Client: My target is a bacterial addiction module antidote protein of the HigA family.

Target sequence: MVKKRIPPVHPGVYLKELLDELALSQYRLAKDIGVSAMRVNYVVNGKRPVTAELALRLGRYFGQNPRYWLNIQSRYDMDTVEDTLSDQVARQIRPLAVAVAAIA

Starting minibinder, 67 residues: SEEERLKELYYDLQELASKVQSAAEELREAGLLTPEEVERIAEEAFKRAEDISEKAVQEYLRRKAAQ

Folding the sequences together gives this model.
Amino acid sequence: MVKKRIPPVHPGVYLKELLDELALSQYRLAKDIGVSAMRVNYVVNGKRPVTAELALRLGRYFGQNPRYWLNIQSRYDMDTVEDTLSDQVARQIRPLAVAVAAIA
Amino acid sequence: SEEERLKELYYDLQELASKVQSAAEELREAGLLTPEEVERIAEEAFKRAEDISEKAVQEYLRRKAAQ
Repeated sequence: MVKKRIPPVHPGVYLKELLDELALSQYRLAKDIGVSAMRVNYVVNGKRPVTAELALRLGRYFGQNPRYWLNIQSRYDMDTVEDTLSDQVARQIRPLAVAVAAIA
Repeated sequence: SEEERLKELYYDLQELASKVQSAAEELREAGLLTPEEVERIAEEAFKRAEDISEKAVQEYLRRKAAQ
């Protein structure tokens, strides 16, 4: 069965949807969380990641667990890498013959 | 309605500020602006969009209160 691939969804998509729902401008968000409007715009447009520091600021401001934003970013990063490098990684790296998942 | 039109203009102003930032970034890539200049331009564009939106909403509310 062939699975349809869904393009990676940048955390900025979720942030834009939240801002639109709340009728909150990028400028007001930036001012209230202490970052530049340029930085907020880059994230909203998918040009920059949500860092751990930004996730903390967003989580405090919106009343969310900061890990919410980091989990979205981590999923985006993995989806992007899988879309671009998965075949190359599979060709270049052979799994360890012993149950490698048991190594902590 | 006039409320819906004000909402549309609010979103248009945000999009215009985003386009100003994008144009400034293209100029930086061309060597015509510094990273610091782009950040200042972007901040000013978003602040101006916010100021215009706030003024328009306050004037609308003032006119409604006078009816």

Where does the binder sit?

Consultant: Its two helices lie across a mostly helical site that includes the target's loop residue Ser25, neighbouring Gln26 and Tyr27, and a stretch from Ala37 to Asn45. Every structure and binding effect here is computed, not measured. Each variant is compared with the parent, meaning the best design so far.

Client: In the model, does E25Q tighten or loosen the complex?

Consultant: It loosens the modelled complex greatly. Glu25, on the binder's first helix, hydrogen-bonds to target Tyr42, and with glutamine there is no reliable bound pose. The two side chains are similar in size, which suggests that the carboxylate matters, perhaps as the better acceptor for the tyrosine hydroxyl.

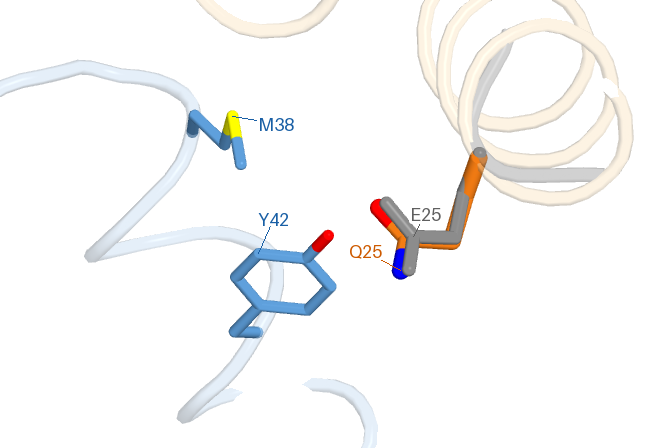
E25Q on the parent's pose, with the old side chain gray, the new one orange, and target Met38 and Tyr42 blue. Here and below, any dashes link polar atoms that lie close in one sampled model; the text counts only contacts that most of the models share.

Client: Is E25D worth pursuing for binding?

Consultant: Yes, it is predicted to bind better, and it becomes the parent. Aspartate keeps the charge and the hydrogen bond to target Tyr42, and also packs against that residue. The shorter acid seems to fit more snugly, although binder Glu43 loses its hydrogen bond to the backbone of target Ala37.

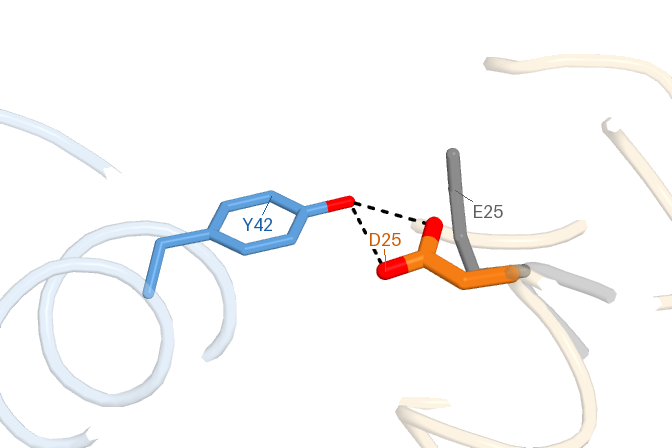
E25D beside target Tyr42.

Client: Is E39F worth synthesizing if I want tighter binding?

Consultant: No, predicted binding is far worse. Glu39, on the binder's second helix, rests against target Met38. Phenylalanine often pairs well with methionine, yet this variant cannot be placed with confidence. The ring may be too bulky here.

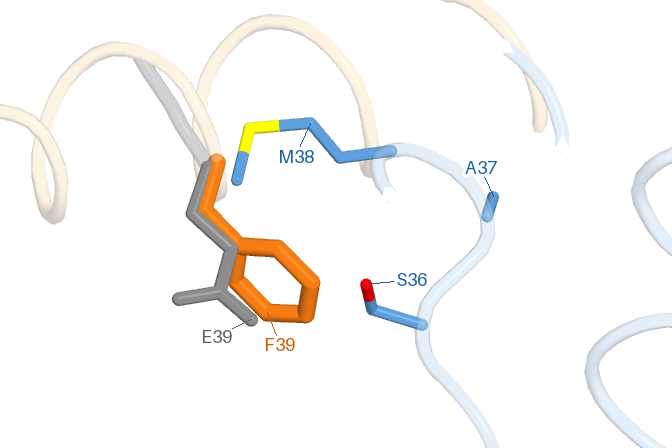
E39F on the parent's pose, near target Ser36, Ala37 and Met38.

Client: Is F46Y expected to increase affinity?

Consultant: No, a large decrease is expected. Phe46, on the binder's second helix, nestles among target Gln26, Tyr27, Ala37 and Asn41. Tyrosine adds only a hydroxyl but leaves no dependable pose, so that space probably cannot accommodate a polar tip on the ring.

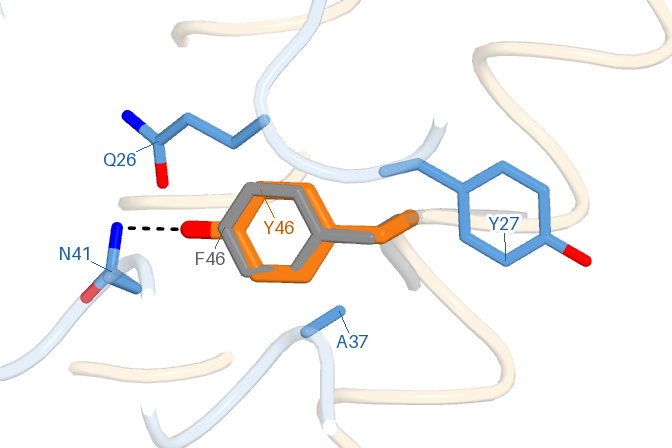
F46Y among target Gln26, Tyr27, Ala37 and Asn41.

Client: I need a binder at least as good as the parent. Does A42Q clear that bar?

Consultant: No, it is predicted to fall far short. Ala42, on the binder's second helix, touches target Met38, while the glutamine variant has no convincing placement. Where a single methyl already reaches the target, a longer side chain probably lacks room.

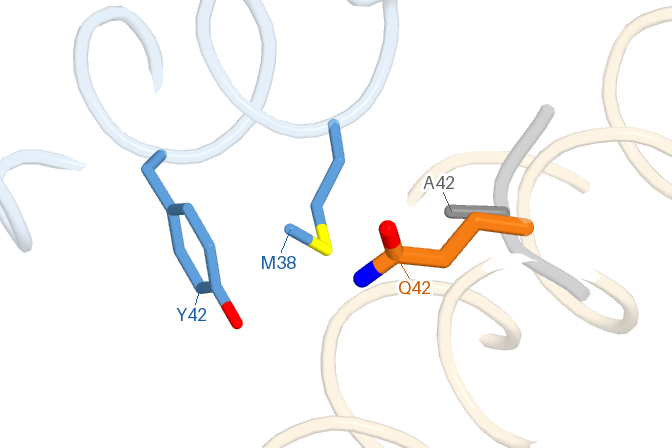
A42Q on the parent's pose, near target Met38 and Tyr42.

Client: Sort E50Q into one of three bins: stronger binder, weaker binder, or no change.

Consultant: Weaker binder, by a wide predicted margin. Glu50, on the binder's second helix, hydrogen-bonds to target Ser25 and lies against target Tyr27. Glutamine could in principle do both, yet the pose becomes uncertain. The contacts don't explain why.

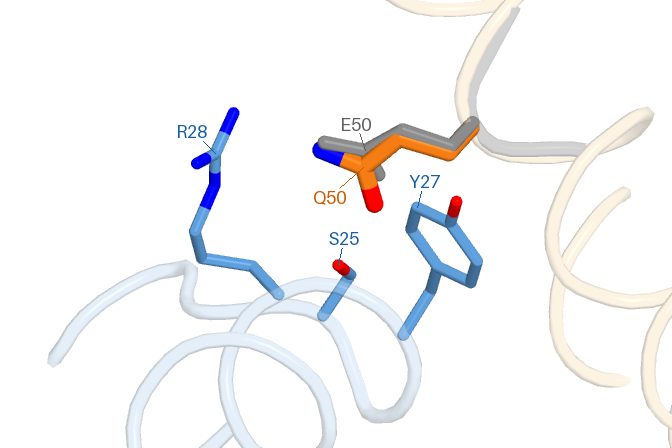
E50Q on the parent's pose, near target Ser25, Tyr27 and Arg28.

Client: Does F46E make the modelled complex tighter or looser?

Consultant: Much looser in the model, with no trustworthy pose. The binder gives up the ring that fits between target Gln26, Tyr27, Ala37 and Asn41. Glutamate offers less nonpolar surface, and its charge is probably costly to bury.

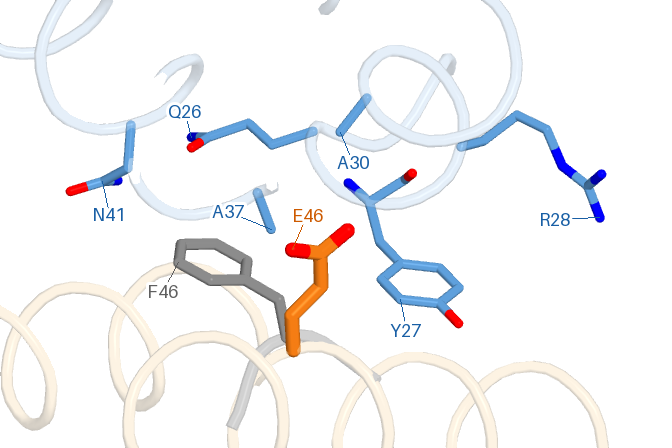
F46E on the parent's pose, with target residues including Gln26, Tyr27, Ala37 and Asn41.

Client: For binding, should I pursue Q14Y?

Consultant: No, it is predicted to bind far worse. Gln14, on the binder's first helix, contacts target Ser25 and hydrogen-bonds to the backbone of target Gln26. Tyrosine yields no credible arrangement, plausibly because a large, rigid ring cannot reproduce that close approach to the main chain.

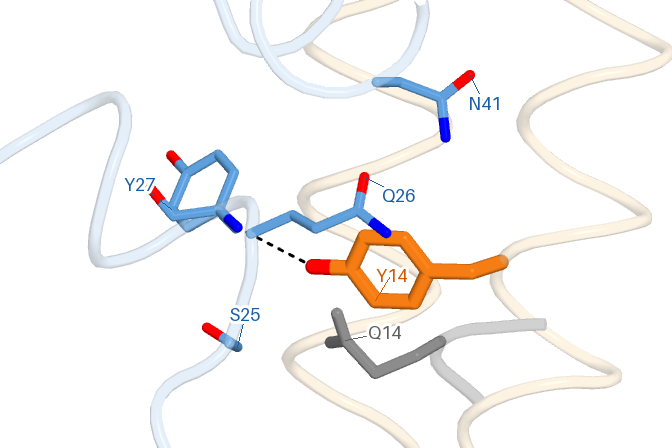
Q14Y near target Ser25, Gln26, Tyr27 and Asn41.

Client: With tighter binding as my goal, is Y11I worth making?

Consultant: Likely yes: predicted binding improves, and Y11I joins E25D in the parent. Tyr11, on the binder's first helix, leans on target Asp20, whereas isoleucine only grazes it. Meanwhile binder Lys7 gains a hydrogen bond to the backbone of target Asp20. Binder Tyr10 now packs against that aspartate and trades a backbone hydrogen bond with target Ser25 for one with target Leu19. The smaller side chain may help by letting its neighbours settle in.

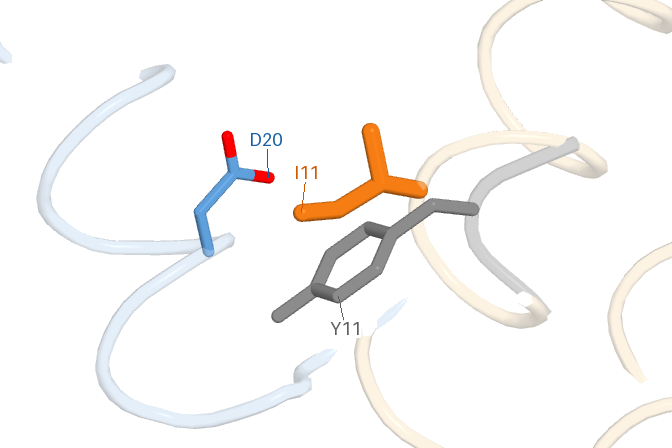
Y11I beside target Asp20.

Client: Should I expect higher affinity from Q14K?

Consultant: No, expect a steep drop. The parent's Gln14 still touches target Ser25 and bonds to the backbone of target Gln26, but with lysine the model finds no secure pose. A charged amine on a longer chain seems a poor substitute for the neutral amide.

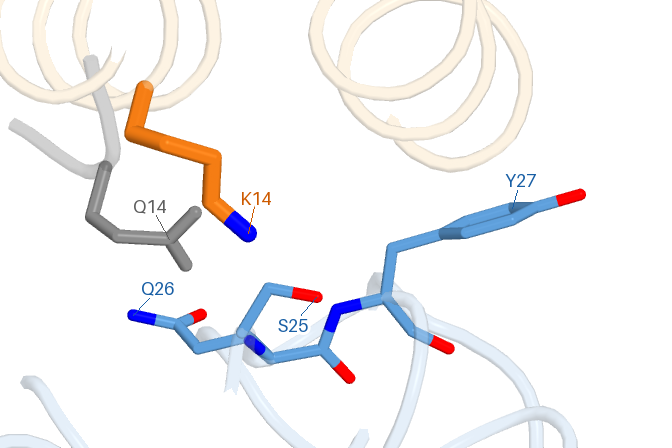
Q14K near target Ser25, Gln26 and Tyr27.

Client: Does E43Q at least match the parent?

Consultant: No, the prediction puts it far below. In this parent, Glu43 on the second helix lies against target Tyr27 and forms a salt bridge with target Lys31. Glutamine removes the charge, which may be why no clear binding mode emerges.

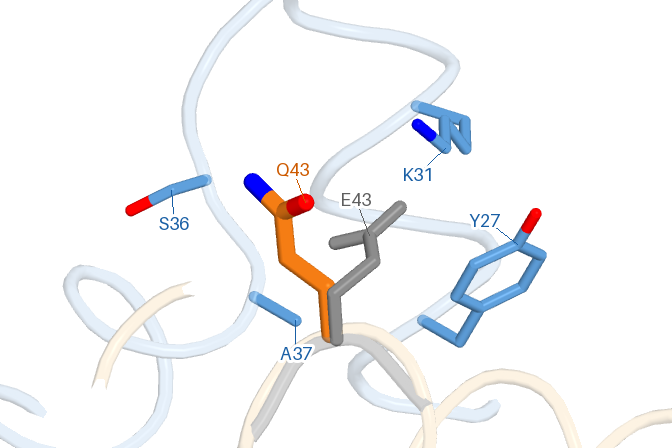
E43Q on the parent's pose, near target Tyr27, Lys31, Ser36 and Ala37.

Client: Which bin does F46K go in: stronger, weaker or unchanged?

Consultant: Far weaker, as predicted, and without a reliable pose. Lysine is flexible and charged, so it presumably cannot replace the flat nonpolar face that binder Phe46 presents to target Tyr27, Ala37 and their neighbours. Neither charge suits this position.

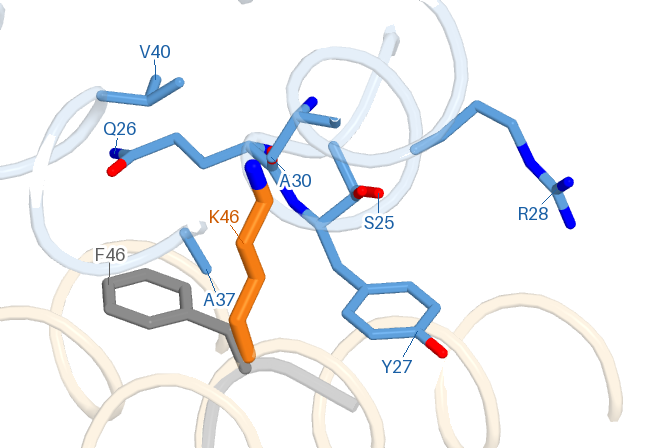
F46K on the parent's pose, with target residues including Gln26, Tyr27, Ala37 and Val40.

Client: Does E50H tighten or loosen the computed complex?

Consultant: It tightens the computed complex, so the parent now carries E25D+Y11I+E50H. Histidine keeps the hydrogen bond to target Ser25 and the contact with target Tyr27, and adds packing against that serine. Binder Glu43 also regains its bond to the backbone of target Ala37. A negative charge is evidently not required at position 50, and the imidazole may help by combining a polar group with a flat surface.

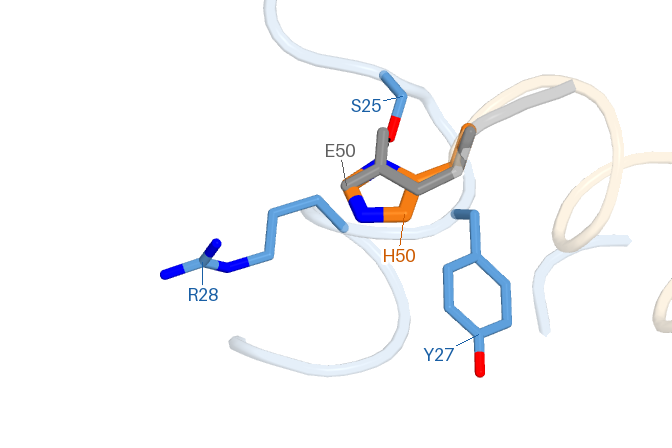
E50H near target Ser25, Tyr27 and Arg28.

Client: Is Q14N worth following up for binding?

Consultant: No, it is predicted to bind worse. Asparagine keeps the hydrogen bond to the backbone of target Gln26 but loses the packing against target Ser25. Binder Ile11 now rests on target Asp20, while binder Lys7 and Tyr10 lose their backbone bonds to target Asp20 and Leu19, respectively, and Tyr10 stops packing against the aspartate. The shorter amide may keep its bond at the expense of the helix's seating.

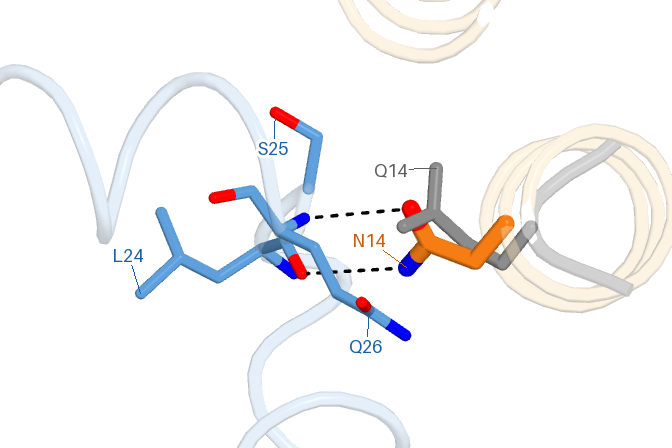
Q14N near target Leu24, Ser25 and Gln26.

Client: Would A42M be worth synthesizing for a tighter binder?

Consultant: No, modelled binding is far worse. Methionine touches target Met38 as alanine does, but the pose shifts. Binder Lys7 and Tyr10 again lose their backbone bonds to target Asp20 and Leu19, along with Tyr10's packing against the aspartate. Taken with A42Q, this suggests that bulk here levers the binder out of position.

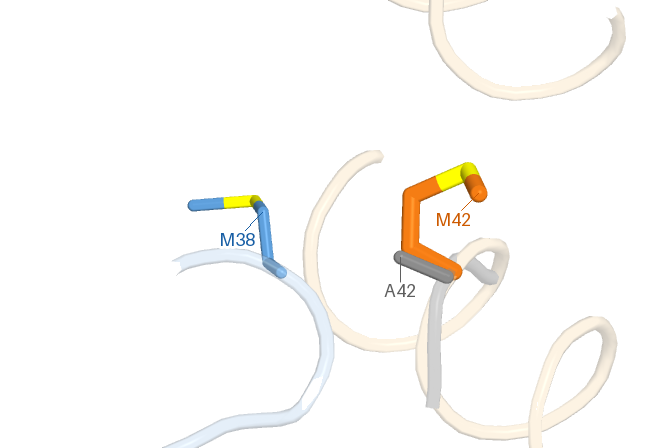
A42M beside target Met38.

Client: Is D25I expected to raise affinity?

Consultant: No, a large loss is expected. Isoleucine packs against target Met38 and Tyr42 but cannot make aspartate's hydrogen bond to the tyrosine. Extra nonpolar contact apparently doesn't compensate, and since glutamine also fares badly, this position seems to prefer an acid.

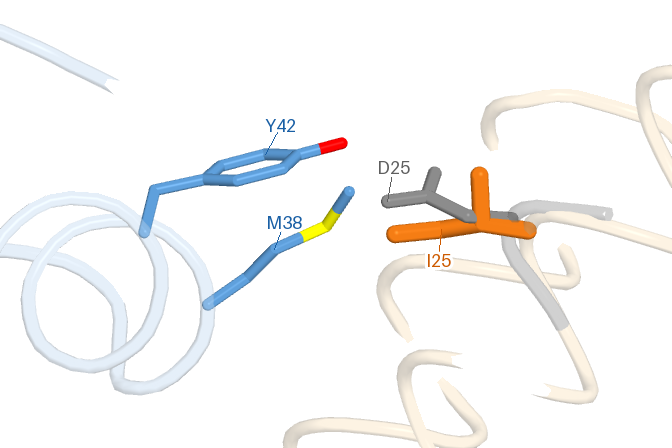
D25I near target Met38 and Tyr42.

Client: If the parent is my minimum standard, does E43W meet it?

Consultant: No, it is predicted to fall short. Binder Glu43 contacts target Tyr27 and hydrogen-bonds to the backbone of target Ala37. Tryptophan spreads across target Tyr27, Ala30, Lys31, Ser36 and Ala37, but gives up the bond and the charge. As with E43Q, losing the carboxylate is the likely cost.

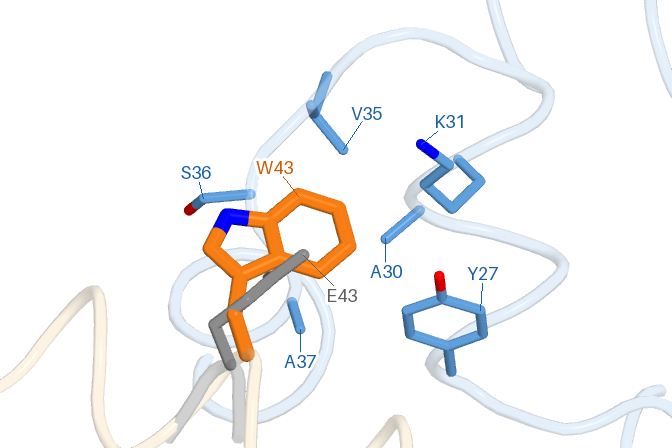
E43W with target residues including Tyr27, Lys31, Ser36 and Ala37.

Client: Which design comes out best overall?

Consultant: The one carrying Y11I+E25D+E50H. It is predicted to bind far better than the start, and its interface is modelled with confidence.

Final sequence: SEEERLKELYIDLQELASKVQSAADELREAGLLTPEEVERIAEEAFKRAHDISEKAVQEYLRRKAAQ

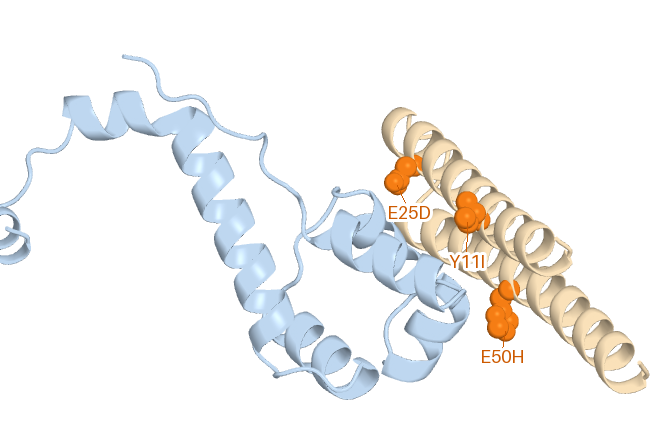
The whole final complex, with the target pale blue, the binder pale orange, and the side chains that differ from the start as orange spheres.

Client: So what does this target want from a binder?

Consultant: On the binder's first helix, the predictions favor a short acid at position 25 for target Tyr42, and glutamine at 14 to reach both target Ser25 and the Gln26 backbone. They prefer isoleucine to tyrosine at 11, apparently because binder Lys7 and Tyr10 can then engage the target around Leu19 and Asp20. Binder Ser18 hydrogen-bonds to target Asn41 and Asn45, and binder Gln21 to target Asn41 and the Met38 backbone, though no variant tests either.

On the second helix, they favor phenylalanine at 46, between target Tyr27 and Ala37, and a small alanine at 42 against target Met38. Glutamate is preferred at 39 and 43, and histidine at 50, where it both bonds to and packs against target Ser25.

They disfavor bulk at 42, a hydroxyl or charge at 46, loss of the acid at 25 or 43, glutamine at 50, and the aromatic replacements at 14, 39 and 43. Touching more of the target is not enough, as D25I and E43W show. The favored design keeps polar partners matched and builds packing around them.